# Shaping a minibinder against a YlxR family protein

The target was a YlxR family protein from Actinomycetes.

Target sequence: MSGRTHGGACPERMCVGCRERAAKSDLLRIVRIGDECVPDDRGTLPGRGAYVHPAVVCLDQAVRRRAFSRALRSEGPLDTAALRLRVQRAAEQDE

Starting binder: MSKLTKKLKEKILKVISKLIEKIKNERVDEFLDMMYGKVDDAKSDKEFMKRFGKLAKMSEKELEKYFKKQGLKYAKKYPNDPDDQ

Modelled complex:
């Protein structure tokens, strides 16, 4: 006998770019390692996480507002190069 | 932005930062980060006073009570889930 998970209690987080809530599965988790924003696709990296839509507009908003440093508790600027490459790959895989 | 408005803004941001350090609830933390960003984003005296004028009149103690209450309301609406462990 099969059952289905109902979506009424799906985990949600707030995108630090657009400040909209979304299902956690729709968001990219990011952790800080040193002075770098590291994308965490599997959700397995330890530490404090921040969440952003994998879309250039939300990434740009977060960078402009310095949201990653605040959310990841960094005193200085963070390197977002790896994160930008990851977001660009997501845009290229658009169905 | 005037010296007075900057001082009022800094008072609010200081209180939010203090609460982030004190309160260990991930949804409250999410709310406080959002509010910090919104207050910090205000660039003109007019925008700041229109959006945050009531808060600017509050003492630090009153601000703590206000933000704690609003953060708890947010956490009640969007409670922690199993992934928050």
């Amino acid at each position: 006998m099969s059952g289905r998970t109902h979506g009424g209690a799906c985990p949600e987080r707030m995108c630090v770019g657009c400040r909209e809530r979304a299902a956690k599965s729709d968001l990219l988790r990011i952790v800080r390692i040193g002075d770098e924003c590291v994308p965490d696709d599997r959700g397995t990296l330890p530490g404090r996480g921040a969440y952003v839509h994998p879309a250039v507009v939300c990434l740009d908003q977060a960078v402009r507002r310095r949201a990653f440093s605040r959310a990841l508790r960094s005193e200085g600027p963070l390197d977002t190069a790896a994160l930008r490459l990851r977001v660009q790959r997501a845009a290229e895989q658009d169905e | 932005m005037s010296k007075l408005t900057k001082k009022l803004k800094e008072k609010i941001l200081k209180v939010i930062s203090k609460l982030i350090e004190k309160i260990k609830n991930e949804r409250v933390d999410e709310f406080l980060d959002m509010m910090y960003g919104k207050v910090d984003d205000a660039k003109s005296d007019k925008e700041f006073m229109k959006r945050f004028g009531k808060l600017a009149k509050m003492s630090e103690k009153e601000l703590e009570k206000y933000f704690k209450k609003q953060g708890l309301k947010y956490a009640k609406k969007y409670p922690n889930d199993p992934d928050d462990q």

Every structure, gain, loss and tie described here was computed rather than measured.

## Helix 2 and the C-terminal tail

Round 1 tried p.Glu30His/p.Asp33Trp/p.Asp41Gln in the binder's helix 2. Glu30 had hydrogen-bonded to the backbone of target Met14, and all three acids had formed salt bridges with target arginines: Glu30 with Arg21, Asp33 with Arg48 and Arg73, and Asp41 with Arg19. Predicted binding went down sharply. No reliable complex emerged, plausibly because so much complementary charge vanished at once.

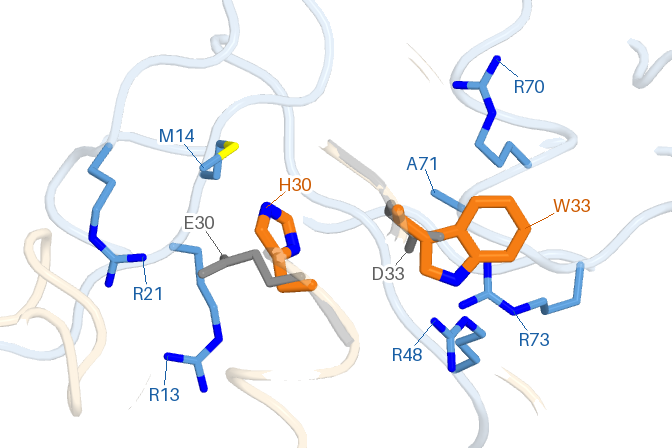
Swaps p.Glu30His/p.Asp33Trp, old side chains gray and new ones orange, with target Met14, Arg21, Arg48 and Arg73 in blue. In every panel, a dashed line is a polar contact in that particular model; a bond that most other predictions lack is treated as absent in the text.

Round 2 made p.Tyr78His/p.Asp81Tyr/p.Asp83Glu in the binder's tail. Tyr78 had rested against target Arg21, Asp81 had touched target Pro11 and paired with Arg13, and Asp83 had paired with target Lys24. The variant was expected to bind less tightly than the starting design. Its placement was uncertain, though losing Asp81's charge may have contributed.

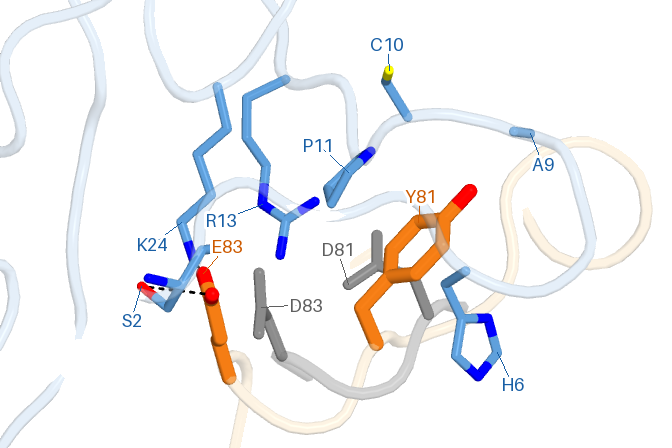
Swaps p.Asp81Tyr/p.Asp83Glu with target Pro11, Arg13 and Lys24.

Round 3 tried p.Lys38Gly/p.Tyr74Met/p.Tyr78Phe. Binder Lys38 had lain against target Arg19. Both tyrosines had met target Arg21, Tyr74 through a hydrogen bond while also touching target Met14. In the model, these swaps seemed to hurt binding badly, leaving no dependable pose. Glycine may have loosened the helix, and methionine lacked the tyrosine's hydroxyl.

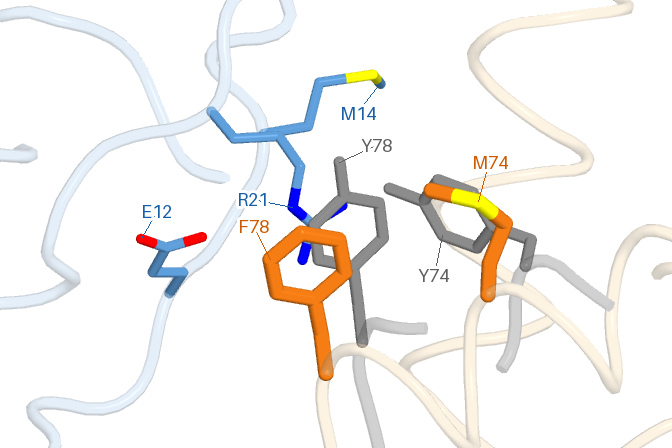
Swaps p.Tyr74Met/p.Tyr78Phe with target Glu12, Met14 and Arg21.

Round 4 introduced p.Tyr36Trp/p.Tyr78Trp/p.Asp81Glu. The binder's tyrosines had leaned on target Arg70 and Arg21, respectively, and its aspartate had paired with target Arg13. Computed affinity decreased greatly, and the binder could not be placed reliably. Each swap kept similar chemistry but added size, so crowding was one possible cause.

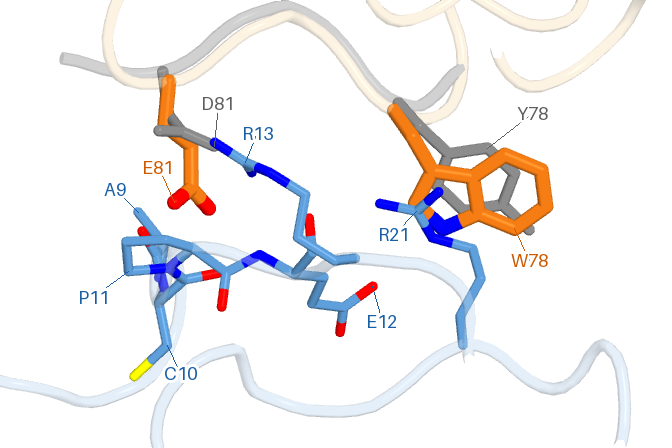
Swaps p.Tyr78Trp/p.Asp81Glu with target Pro11, Arg13 and Arg21.

## Helix 1 and the surface around target Met14 and Arg73

Round 5 made p.Lys9Met at a helix 1 position with no lasting target contact. Predicted binding stayed about level. Methionine found no steady partner either, which probably explained the tie, and the starting design was retained.

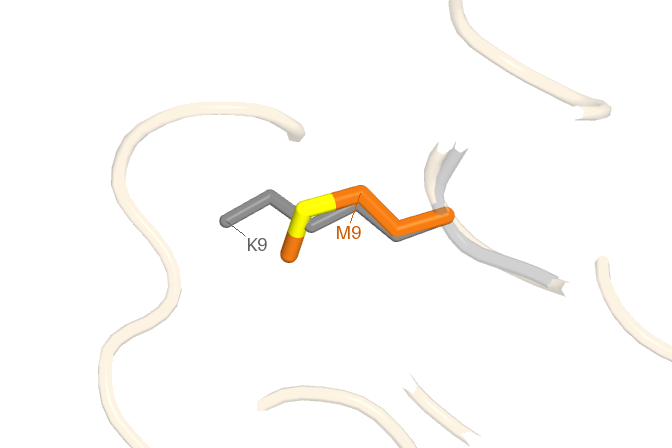
Swap p.Lys9Met, with no target residue near enough to draw.

Round 6 tried p.Ile20Met/p.Lys38Met/p.Asp84Glu. Binder Ile20 had grazed target Arg73, Lys38 had touched target Arg19, and Asp84 had paired with target Arg13. The variant was predicted to bind less tightly than the start. The methionines packed against Arg73 and Arg19, but Glu84 only brushed target Lys24, whose salt bridge passed from binder Asp83 to Asp81. Losing the bridge to Arg13 may have outweighed the added packing.

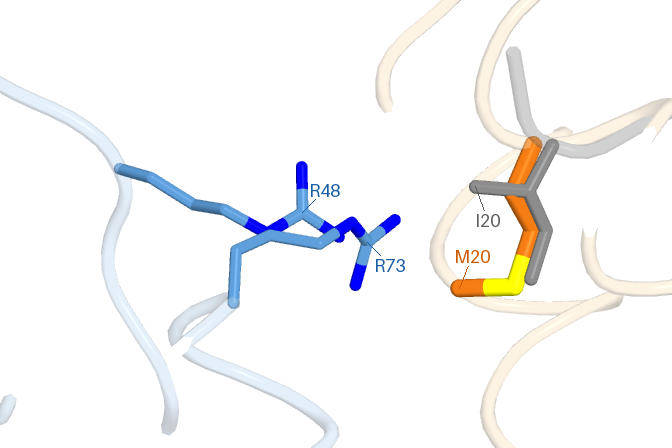
Swap p.Ile20Met with target Arg48 and Arg73.

Round 7 introduced p.Glu21Gln/p.Asp33Ile/p.Tyr66Phe. Of these binder residues, only Asp33 had steadily engaged the target, bridging its Arg48 and Arg73. The swaps seemed to help modelled binding, and this became the best design so far. Ile33 nestled against target Met14 and Ala71, Gln21 skimmed target Arg73, and Phe66 made no lasting contact. The backbones of binder Ile20 and Ile23 gained hydrogen bonds to Arg73, while binder Tyr74 left Met14. Covering a nonpolar patch plausibly repaid the lost salt bridges, although no swap was tested alone.

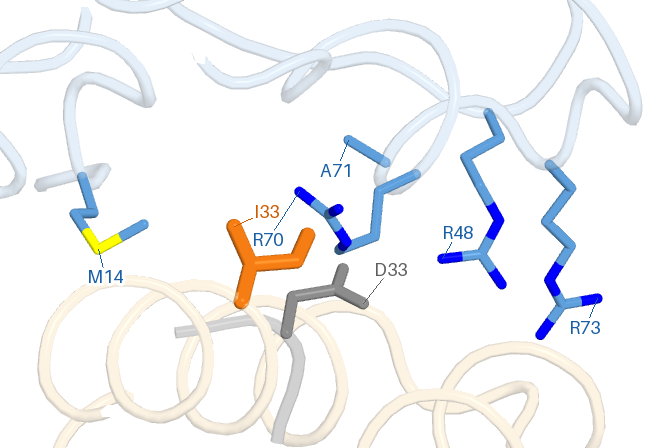
Swap p.Asp33Ile with target Met14, Arg48, Ala71 and Arg73.

Round 8 applied p.Glu30Asp to that new design. Binder Glu30 had lain against target Arg13 and Met14, bonding to the Met14 backbone and pairing with target Arg21. Predicted affinity fell steeply, and no trustworthy pose remained. Since the charge was unchanged, the shorter side chain probably could not reach both polar partners.

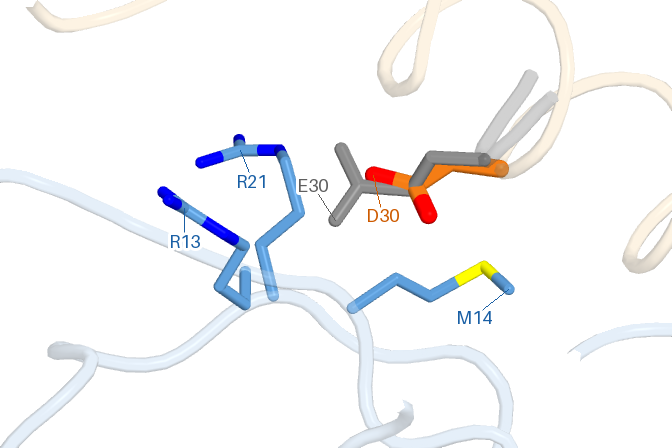
Swap p.Glu30Asp with target Arg13, Met14 and Arg21.

Round 9 tried p.Ile20Asp/p.Asp84Ile/p.Gln85Asn. Binder Ile20 had touched target Arg70 and bonded through its backbone to Arg73, Asp84 had paired with target Arg13, and Gln85 had lacked a steady partner. Computed binding went down. The binder shifted: Asp20 kept only the backbone bond, and residues 84 and 85 merely grazed target Gly43 and Thr44. A new hydrogen bond from binder Ser17 to Arg70 apparently could not offset the lost packing and salt bridge.

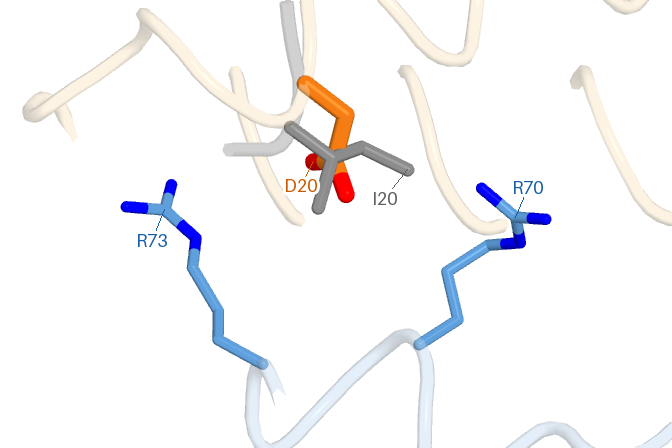
Swap p.Ile20Asp with target Arg70 and Arg73.

Round 10 made p.Ile20Asp/p.Lys22Asp/p.Asp40Tyr. Binder Ile20 had held target Arg70 and Arg73, Lys22 had brushed Arg73, and Asp40 had made no stable contact. The variant was expected to bind less tightly than the best design so far. Tyr40 reached target Arg65, but both new aspartates disengaged, and binder Ile23 and Tyr36 lost hydrogen bonds to Arg73 and Arg70, respectively. Position 20 possibly needed nonpolar packing more than charge, even beside arginines.

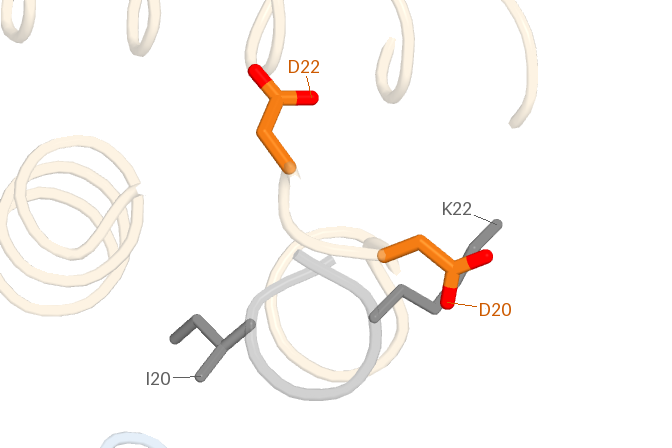
Swaps p.Ile20Asp/p.Lys22Asp, with no target residue near enough to draw.

## Along helix 2 and into the tail

Round 11 tested p.Glu30Arg, replacing the binder glutamate that had engaged target Arg13, Met14 and Arg21. The swap seemed to hurt predicted binding severely, with no convincing complex. A long cation between two arginines probably brought repulsion while removing the acid's bonds.

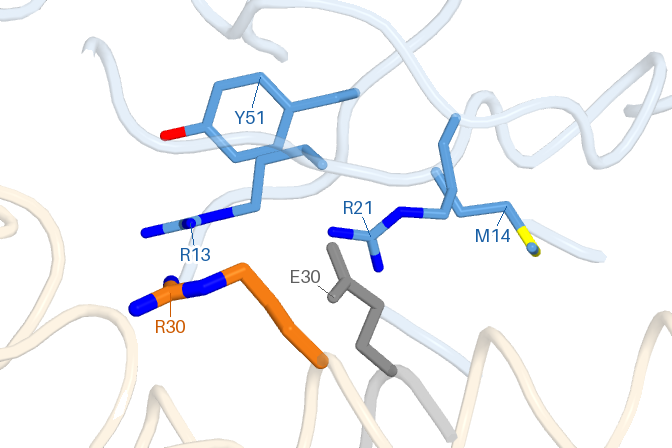
Swap p.Glu30Arg with target Arg13, Met14, Arg21 and Tyr51.

Round 12 made p.Glu26Pro near the start of binder helix 2, where the glutamate had lightly touched target Arg48 and Gly49. As a result, computed affinity increased, and the swap was carried forward. Proline had no steady target contact. Binder Asp83 gained packing against target Lys24, while binder Asp29 and Asp81 lost bridges to target Arg73 and Lys24, respectively. These contacts did not explain the gain; proline may have stiffened the helix's first turn.

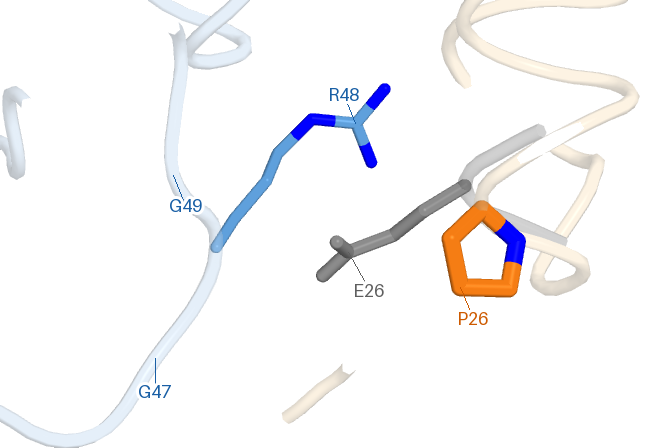
Swap p.Glu26Pro with target Gly47, Arg48 and Gly49.

Round 13 tried p.Asp41Tyr/p.Asp81Leu/p.Asp84Asn. Binder Asp41 had bridged target Arg19 and Arg65, and both tail aspartates had paired with target Arg13. Predicted binding dropped a long way. No pose was dependable, likely because acids were neutralized at two separate basic patches.

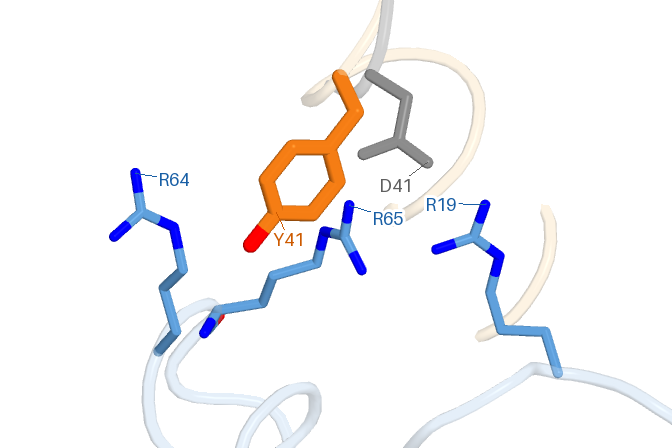
Swap p.Asp41Tyr with target Arg19, Arg64 and Arg65.

Round 14 introduced p.Asp29Thr/p.Met34Trp/p.Asp83Arg. The binder's aspartates had paired with target Arg48 and Lys24, respectively, and its Met34 had rested on target Met14. The variant was expected to bind far less tightly than the best design so far. Its placement was unresolved; lost salt bridges, tryptophan's bulk and repulsion from Lys24 were all possible causes.

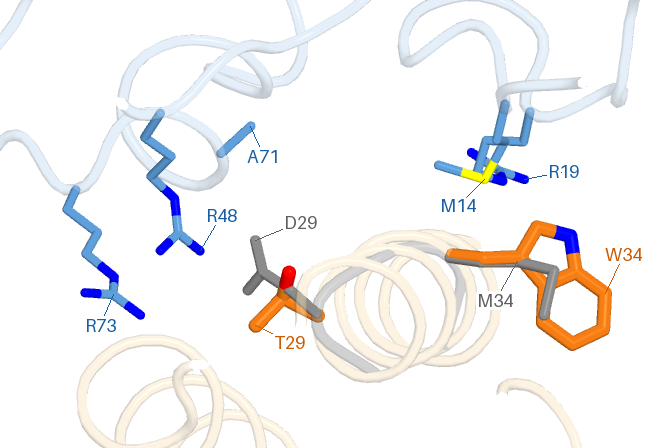
Swaps p.Asp29Thr/p.Met34Trp with target Met14, Arg19, Arg48 and Arg73.

## The edge beside target Arg70 and Arg73

Round 15 made p.Ser17Asp at a binder position without a persistent target contact. The swap seemed not to matter for modelled binding and was not kept. Asp17 did form a salt bridge with target Arg70, but the cost of shedding water may have cancelled its benefit.

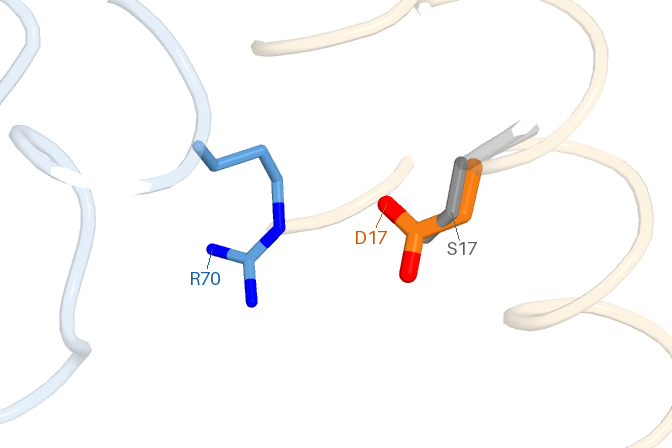
Swap p.Ser17Asp with target Arg70.

Round 16 tried p.Gln21Tyr/p.Asp29Tyr/p.Tyr78Val. Binder Gln21 had grazed target Arg73, Asp29 had paired with target Arg48, and Tyr78 had lain against target Arg21. Predicted affinity decreased drastically, without a credible pose. Removing both an acid and an aromatic ring, each a natural partner for arginine, was a plausible reason.

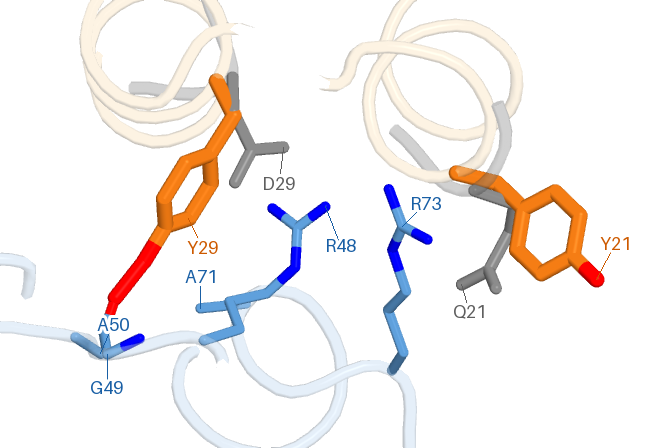
Swaps p.Gln21Tyr/p.Asp29Tyr with target Arg48, Ala71 and Arg73.

Round 17 introduced p.Glu10Lys/p.Ile23Val/p.Glu60Asp. Neither binder glutamate had steadily touched the target, while the Ile23 backbone had bonded to target Arg73. Computed binding went up, and all three swaps were kept. Val23 preserved that bond, Lys10 and Asp60 found no lasting partners, and binder Met34 gained packing against target Arg19. The swapped residues' contacts did not explain the gain, which may have been indirect.

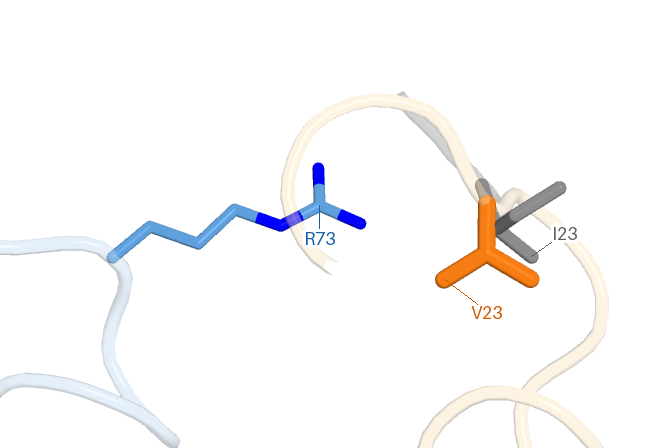
Swap p.Ile23Val with target Arg73.

## The whole interface

The best design overall came from round 17 and carried p.Glu10Lys/p.Glu21Gln/p.Ile23Val/p.Glu26Pro/p.Asp33Ile/p.Glu60Asp/p.Tyr66Phe. It was predicted to bind far better than the start, through a confidently modelled interface.

Final binder: MSKLTKKLKKKILKVISKLIQKVKNPRVDEFLIMMYGKVDDAKSDKEFMKRFGKLAKMSDKELEKFFKKQGLKYAKKYPNDPDDQ

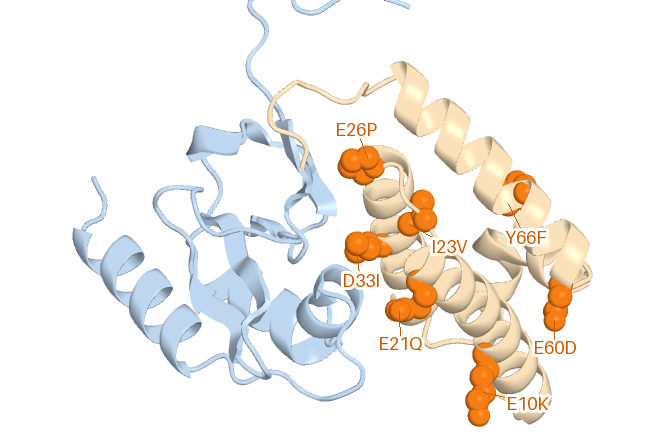
The final complex, with the target pale blue, the binder pale orange and side chains that differ from the start as orange spheres.

The predictions favored a binder that covered target Met14 with nonpolar side chains and met the surrounding positive charges with well-placed acids. The clearest requirement was glutamate at binder position 30, apparently for both its charge and its reach to target Arg21 and the Met14 backbone.

Evidence for the other interface positions came from contacts and combined swaps. Binder Ile33 and Met34 covered Met14. Binder Asp29 paired with target Arg48, Asp41 with target Arg19 and Arg65, Asp81 and Asp84 with target Arg13, and Asp83 with target Lys24. Binder Tyr74 and Tyr78 engaged target Arg21, Ile20 and Tyr36 lay against target Arg70, and the backbone at positions 20 and 23 held target Arg73. Proline was favored at binder position 26 despite lacking a steady contact.

The predictions disfavored shortening the binder's Glu30 or reversing its charge, along with combinations that removed the other paired acids, replaced the interface tyrosines or put aspartate at position 20. Even on this arginine-rich target, an extra salt bridge did not guarantee better predicted binding.